Interviewer: The surface in question is the N-terminal tip and first helix of HypA, a hydrogenase maturation factor from Paucidesulfovibrio, together with a nearby strand. The binder is a nanobody, and both chains are numbered sequentially, without an antibody scheme.

The target is MHEMSLIDSILNILADERSKQNLGKITKVTLQNGKLAGVVTEALLFAWEALTPGTQFEGCEIEVRETPLILRCFSCKKEFEAESAMLAECPECGQEIGHEVVSGREFLIENVEVEDSEGEAGGDTAPTS

The starting binder is QVKLQESGGGLVQPGESLTLSCAVSVRLSSVLEVGWYRQAPGKQREMVASISSSGSTDYLDSVKGRFTVSRDNTKNTVKLQMNSLKPEDTAIYYCNAPDFERYELKDYWGQGTQVTVSS

Predicted complex (target, then binder):
Amino acid sequence: MHEMSLIDSILNILADERSKQNLGKITKVTLQNGKLAGVVTEALLFAWEALTPGTQFEGCEIEVRETPLILRCFSCKKEFEAESAMLAECPECGQEIGHEVVSGREFLIENVEVEDSEGEAGGDTAPTS
Amino acid sequence: QVKLQESGGGLVQPGESLTLSCAVSVRLSSVLEVGWYRQAPGKQREMVASISSSGSTDYLDSVKGRFTVSRDNTKNTVKLQMNSLKPEDTAIYYCNAPDFERYELKDYWGQGTQVTVSS
Repeated sequence: MHEMSLIDSILNILADERSKQNLGKITKVTLQNGKLAGVVTEALLFAWEALTPGTQFEGCEIEVRETPLILRCFSCKKEFEAESAMLAECPECGQEIGHEVVSGREFLIENVEVEDSEGEAGGDTAPTS
Repeated sequence: QVKLQESGGGLVQPGESLTLSCAVSVRLSSVLEVGWYRQAPGKQREMVASISSSGSTDYLDSVKGRFTVSRDNTKNTVKLQMNSLKPEDTAIYYCNAPDFERYELKDYWGQGTQVTVSS
């Protein structure tokens, strides 16, 4: 994955949403990064710092929330957290292959905070997804 | 929503060449990366080659030096040049691109094109 291009795409999505909905300045963006999304959190943070200066996103905070890989054992069906989908030993029965990925593949824009046009009355949460 | 359409498959003899094309329905410059995958009967789908928006490429070891992936942003296509084809290259070839559907990054796939190398 090319994280510079990913952040550029995210900024375009957010700019379009801001314009379309007449939002105030976007002040914080939260991304959800699943373990199997193929996206490197440090590279996202680097790309954010490189692409936001001089734009409407200057000074906008970024948070990347890494989410775990959850597998369901092929053999005993126990759900467990793993480091990879390959060769992950089930803690209940020892099975190492064939597990189903239950969650951890997602990558998404989880939350966006904006300045409130009414002087920030209740503006600690963004009206997003 | 990204739509992908492969073309260029066919039946060839060992040692011959084919060029596959993947037509992309959105501006290719806005697509993060395009990958070529293949699936032979009874086998799992495997990545063959990929090319990023910046032009960086990656290849499966068994095709390095024989296959070349390239992109043409003006024609909105990604090509896979396959040289020195072998019977083990016989498979359905798919192109893939990740793209956002609203706020979530999703993988999009073409319908595939058959490549058959006679044995």

How do they meet?

Designer: The binder's CDR1 and CDR2 lie against the start of the helix, near target Ser5 and Leu6. CDR3 reaches from target Met1 along the helix to the strand, where binder Tyr103 and Leu105 form backbone hydrogen bonds with target Ile109 and Phe107. Every structure and outcome here is predicted, and none is measured.

Interviewer: Each step is compared with the incumbent, the best design so far. Does binding survive L32R intact?

Designer: No, it is predicted to weaken sharply. Leu32 in CDR1 rests against target Ser5 and Leu6, whereas arginine leaves the complex without a reliable pose. A long, charged side chain probably fits badly beside that leucine.

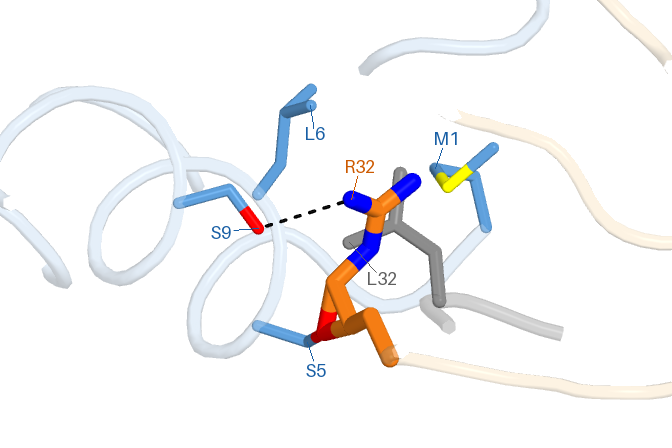
L32R near target Met1, Ser5, Leu6 and Ser9, with the old side chain gray, the new one orange and target residues blue. Throughout, dashed lines are the polar contacts of just the one model drawn; only those that persist from model to model count as bonds in the text.

Interviewer: I'm worried L32V might wreck binding. Should I be?

Designer: No, it should enhance it, and this becomes the incumbent. Valine keeps the contacts with target Ser5 and Leu6. Binder Phe100 now reaches target Ile109, although binder Ser53 loses its hydrogen bond to Ser5. The shorter side chain may let the loops settle more snugly.

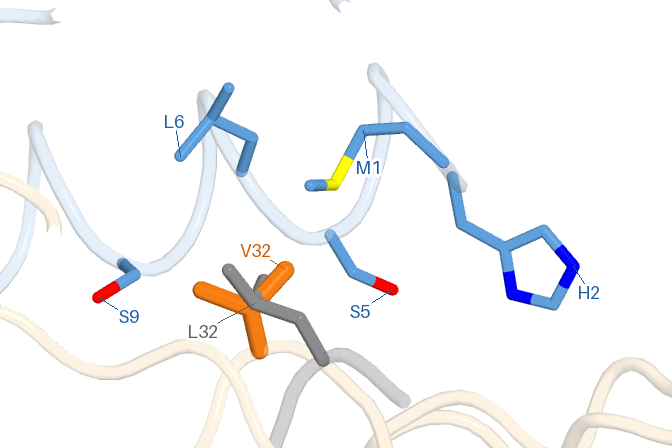
L32V with target Met1, His2, Ser5, Leu6 and Ser9.

Interviewer: Would Y103R make the binder better?

Designer: Probably not; it looks far worse. Tyr103 in CDR3 lies against target Glu17 and Ile109 and pairs with the Ile109 backbone. Arginine might seem a natural partner for glutamate, but no convincing complex emerges, suggesting that the ring's packing matters more.

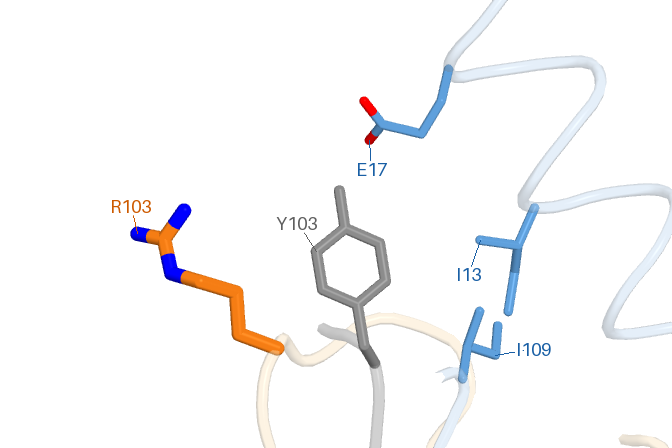
Y103R laid onto the earlier design's pose, with target Ile13, Glu17 and Ile109.

Interviewer: Is the S54L variant predicted to improve on the incumbent?

Designer: Yes, so it is carried forward with Val32. Ser54 in CDR2 only grazes target Ser5, while leucine spreads across Met4, Ser5 and Asp8. Covering more of the helix apparently outweighs a lost hydrogen bond between binder Glu33 and target His2.

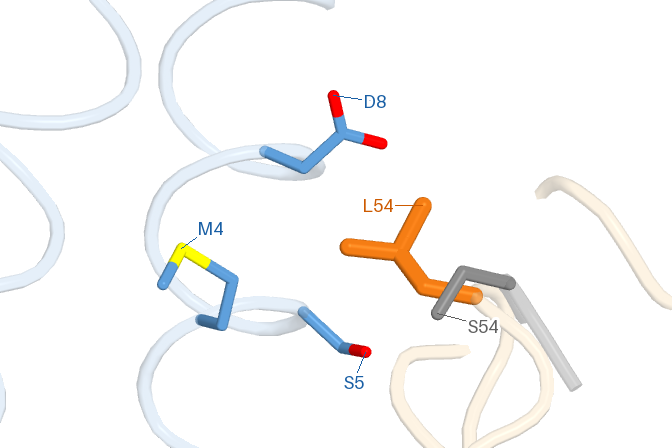
S54L with target Met4, Ser5 and Asp8.

Interviewer: Does binding come through Y103F intact?

Designer: Yes, it is predicted to be about the same, so tyrosine stays. Phenylalanine gives up the hydrogen bond to target Glu17 and the contact with Pro127, but still covers Ile13, Glu17 and Ile109 and keeps the backbone pairing. Binder Leu54 gains a backbone hydrogen bond to target Ser5. The ring seems to count for more than its hydroxyl.

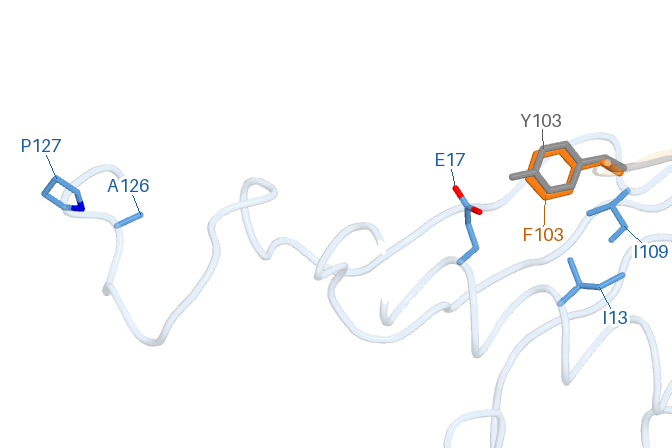
Y103F with target Ile13, Glu17, Ile109 and Pro127.

Interviewer: Should I worry that S52K might wreck binding?

Designer: Yes, binding is predicted to worsen greatly. Ser52 in CDR2 touches target His2 and hydrogen-bonds to Ser5. With lysine, the binder finds no dependable placement, likely because a spot suited to a small hydroxyl cannot hold a long, charged chain.

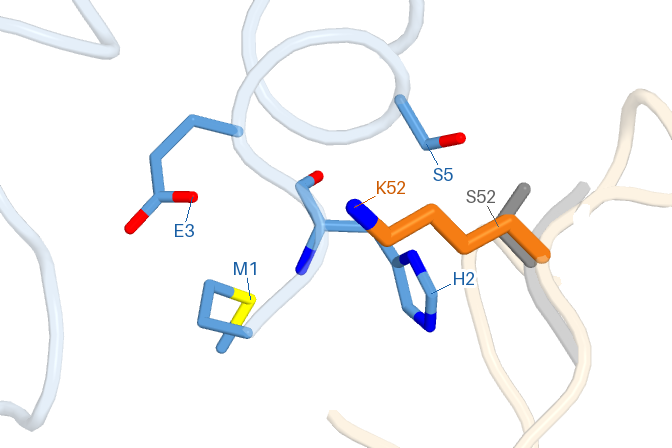
S52K laid onto the earlier design's pose, with target Met1, His2, Glu3 and Ser5.

Interviewer: Would S50G give a better binder?

Designer: Probably not; it looks worse. Ser50 in CDR2 hydrogen-bonds to target His2, and glycine makes no lasting contact. Binder Glu33 and Asp58 pick up hydrogen bonds to that histidine, but they apparently do not make up for the missing hydroxyl.

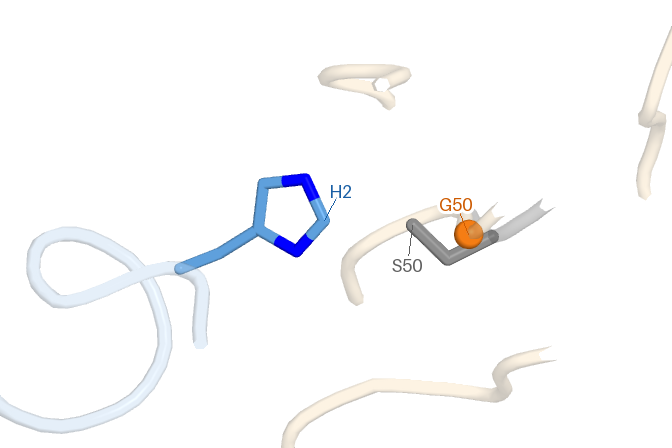
S50G with target His2.

Interviewer: Is F100I expected to be an improvement on the incumbent?

Designer: No, a large setback. Phe100 in CDR3 sits among target Leu6, Ile10 and Ile13 on the helix and Phe107 and Ile109 on the strand. Isoleucine is also hydrophobic, yet yields no trustworthy pose. It is probably too short and differently shaped to fill that space.

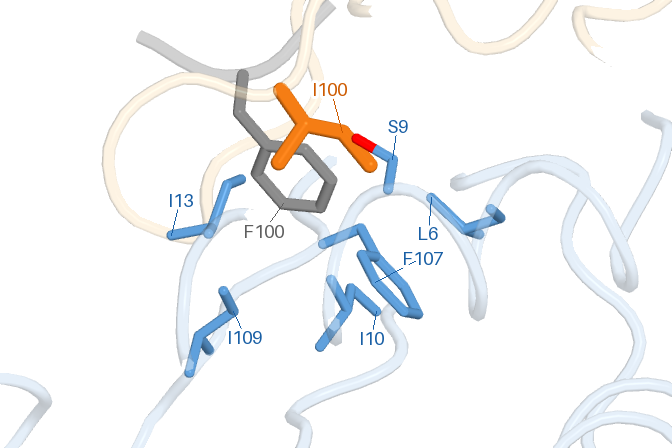
F100I laid onto the earlier design's pose, with target Leu6, Ile10, Ile13, Phe107 and Ile109.

Interviewer: Does binding survive E33Y?

Designer: It weakens in the prediction. Glu33 in CDR1 touches target Met1 and His2 and hydrogen-bonds to the His2 backbone. Tyrosine retains only the packing against His2, and binder Pro98 loses hold of Met1. The bulky ring may crowd the target's N-terminus.

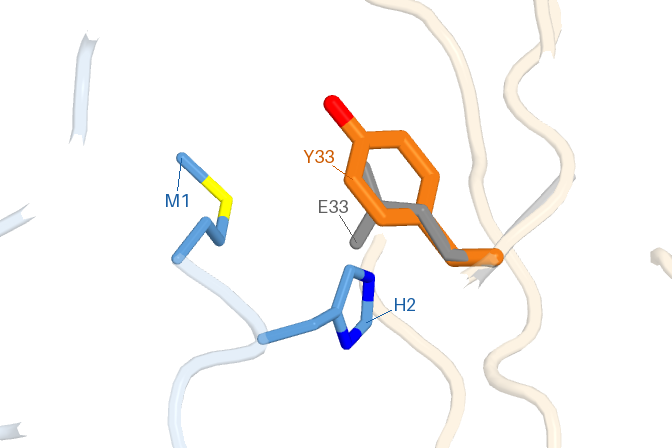
E33Y with target Met1 and His2.

Interviewer: I'm worried F100L might damage binding. Should I be?

Designer: Yes, binding is predicted to be much worse. Leucine meets target Leu6, Ser9, Ile10 and Ile13, all on the helix, but loses Phe107 and Ile109 on the strand. That suggests phenylalanine's value lies in spanning both.

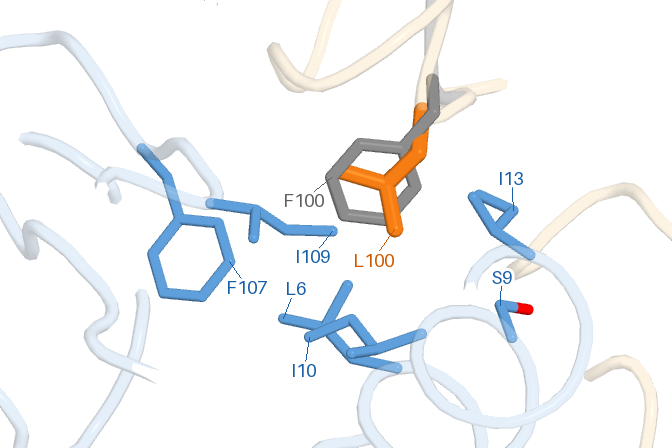
F100L with target Leu6, Ser9, Ile10, Ile13, Phe107 and Ile109.

Interviewer: Would S30Y make the binder better?

Designer: Probably not; it looks worse. Ser30 in CDR1 only brushes target Ser9, and tyrosine finds no consistent partner. So small a change in contacts does not explain the decline.

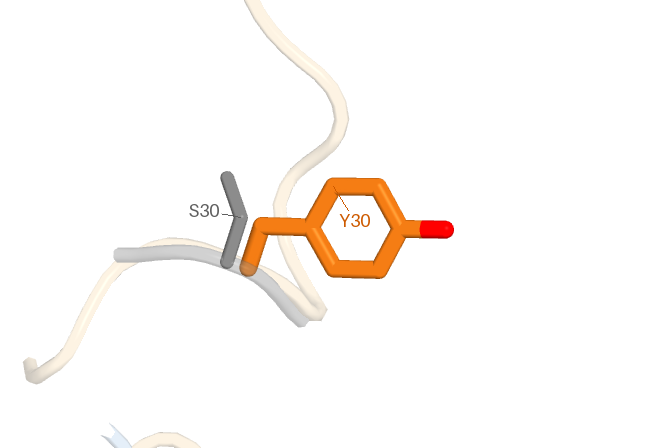
S30Y, with no target residue close enough to be drawn.

Interviewer: Is the S30Q variant predicted to beat the incumbent?

Designer: No, they are roughly equal, and serine stays. Glutamine skims target Ser9 just as serine does, while binder Tyr103 loses contact with target Pro127. Position 30 seems to offer little to grip.

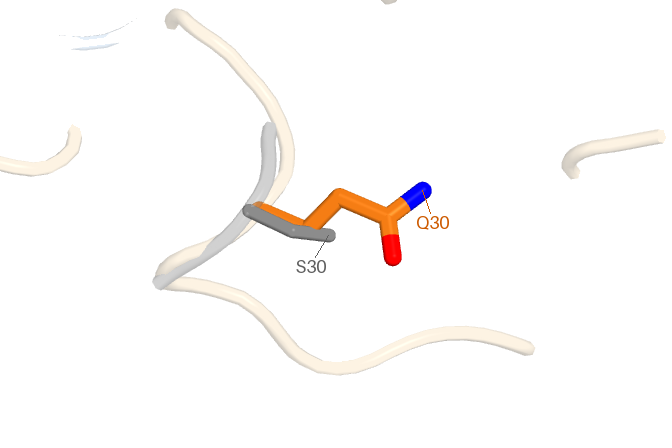
S30Q, with no target residue near enough to show.

Interviewer: Does binding survive P98K intact?

Designer: Yes, and it is predicted to improve, so Lys98 joins Val32 and Leu54 in the incumbent. This CDR3 position touches target Met1 either way. The gains are elsewhere: binder Leu54 forms a backbone hydrogen bond to target Ser5, and binder Phe100 reaches target Ser9. Removing proline's constraint may let the loop seat better.

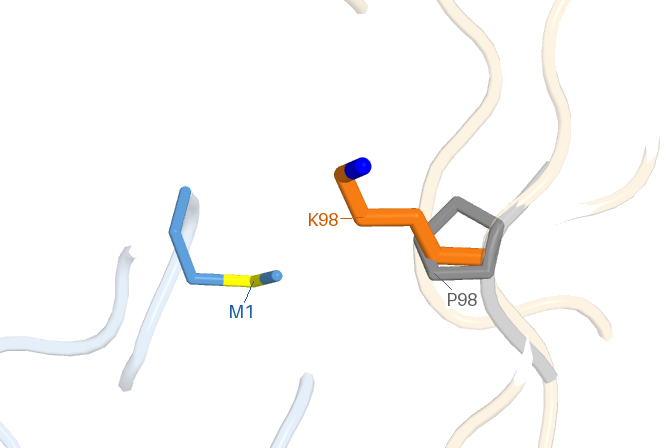
P98K with target Met1.

Interviewer: Should I be worried about E33Q?

Designer: No, it seems to leave predicted binding alone, and Glu33 remains. Glutamine keeps the packing and the hydrogen bond to the backbone of target His2, and also touches Met1. The negative charge appears dispensable.

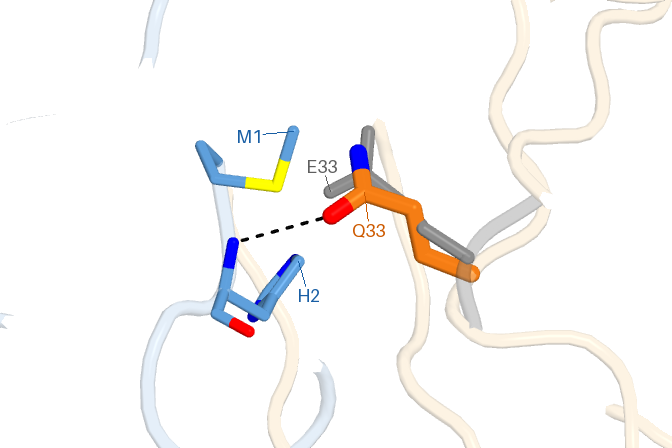
E33Q with target Met1 and His2.

Interviewer: Would V32L, restoring the original residue, make the binder better?

Designer: Probably not; it looks far worse. Leucine touches target Ser5 and Leu6 as valine does, but the contacts that came with Lys98 disappear: binder Leu54's backbone bond to Ser5 and binder Phe100's packing against target Ser9. The extra length plausibly holds the neighboring loops off the helix.

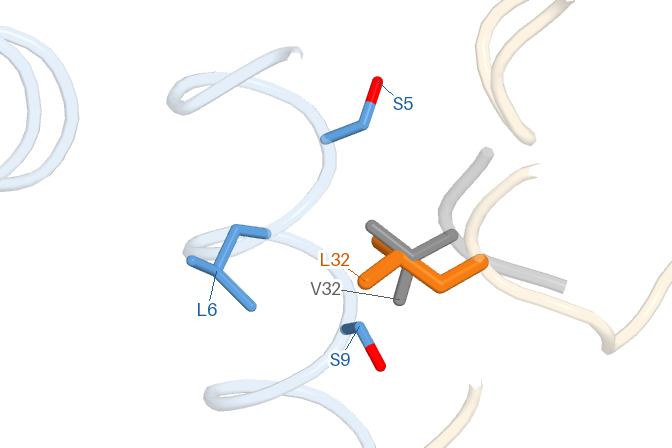
V32L with target Ser5, Leu6 and Ser9.

Interviewer: Is E33I predicted to be an improvement on the incumbent?

Designer: No, about level, so it is not kept. Isoleucine rests against target His2 without the hydrogen bond to its backbone, while binder Ser56 gains a bond to that histidine. Binder Leu54, Lys98 and Phe100 lose their respective links to target Ser5 through the backbone, to Met1 and to Ile109. The contacts do not explain why this costs so little, but the result suggests tyrosine's trouble here is bulk more than a lost bond.

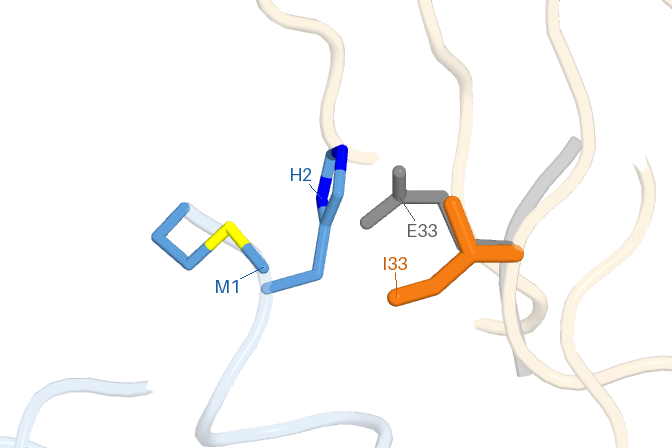
E33I with target Met1 and His2.

Interviewer: Does binding hold up with S50T?

Designer: Yes, it is predicted to be essentially unchanged, and the incumbent keeps serine. Threonine preserves the hydrogen bond to target His2. Set beside glycine, this suggests that the hydroxyl matters and an extra methyl is tolerated.

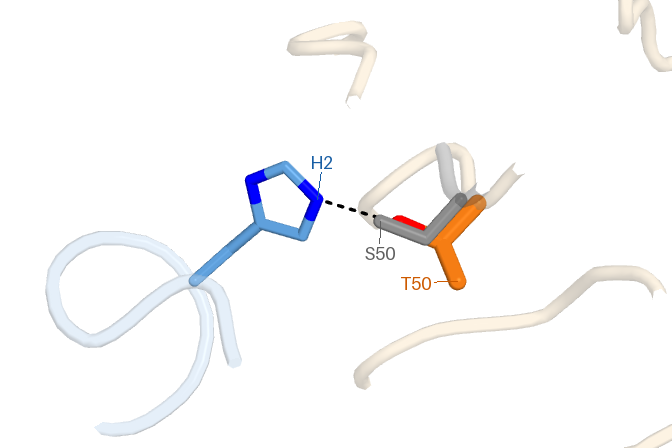
S50T with target His2.

Interviewer: I'm worried F100D might wreck binding. Should I be?

Designer: Yes, binding is predicted to worsen drastically. Phe100 nestles among target Leu6, Ser9, Ile10, Ile13, Phe107 and Ile109, and with aspartate no credible pose remains. Burying a small, charged group in that oily patch is likely to be costly.

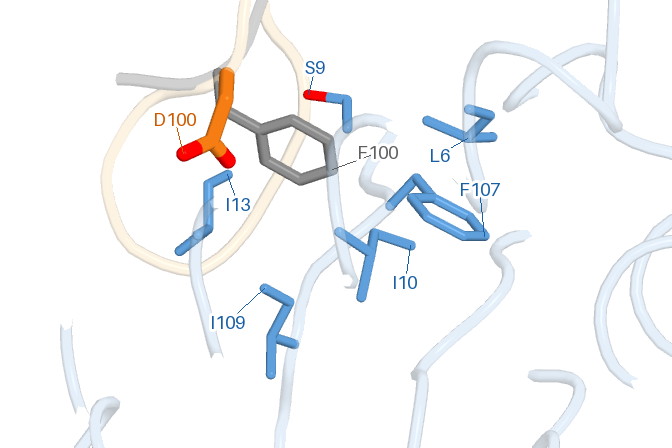
F100D laid onto the earlier design's pose, with target Leu6, Ser9, Ile10, Ile13, Phe107 and Ile109.

Interviewer: Which design comes out best overall?

Designer: The one carrying L32V+S54L+P98K. It is predicted to bind far better than the start, with a confidently modelled interface.

Its sequence is QVKLQESGGGLVQPGESLTLSCAVSVRLSSVVEVGWYRQAPGKQREMVASISSLGSTDYLDSVKGRFTVSRDNTKNTVKLQMNSLKPEDTAIYYCNAKDFERYELKDYWGQGTQVTVSS

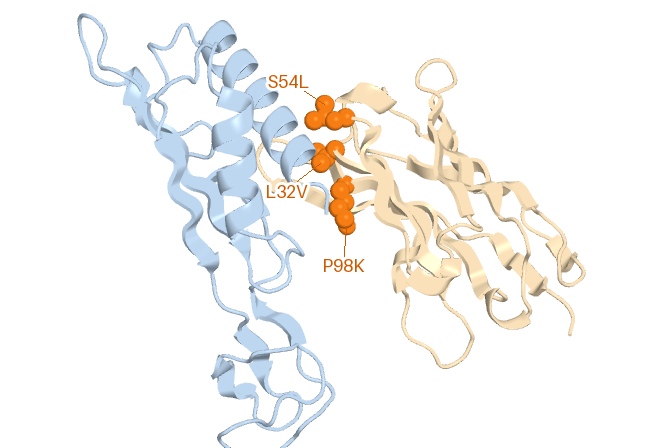
The whole final complex, with the target pale blue, the binder pale orange and the side chains that differ from the start as orange spheres.

Interviewer: What does this target want from a binder?

Designer: The predictions favor aromatic rings in CDR3. Phenylalanine at binder position 100 bridges the target's hydrophobic helix face and strand, and isoleucine, leucine and aspartate all fall far short. Position 103 takes tyrosine or phenylalanine over target Ile13, Glu17 and Ile109, but not arginine. Backbone pairing from binder 103 and 105 to target Ile109 and Phe107 persists in the best design, as does binder Glu104 against target Leu108, though no substitution probes 104 or 105.

Toward the target's N-terminus, they favor a close fit: compact valine at binder 32 against Ser5 and Leu6, leucine at 54 to cover Met4, Ser5 and Asp8, and lysine over proline at 98 beside Met1. Around target His2, they favor small hydroxyls, serine or threonine at binder 50 and serine at 52, while 33 accepts glutamate, glutamine or isoleucine. The choices to avoid are leucine or arginine at 32, lysine at 52, glycine at 50 and tyrosine at 30 or 33.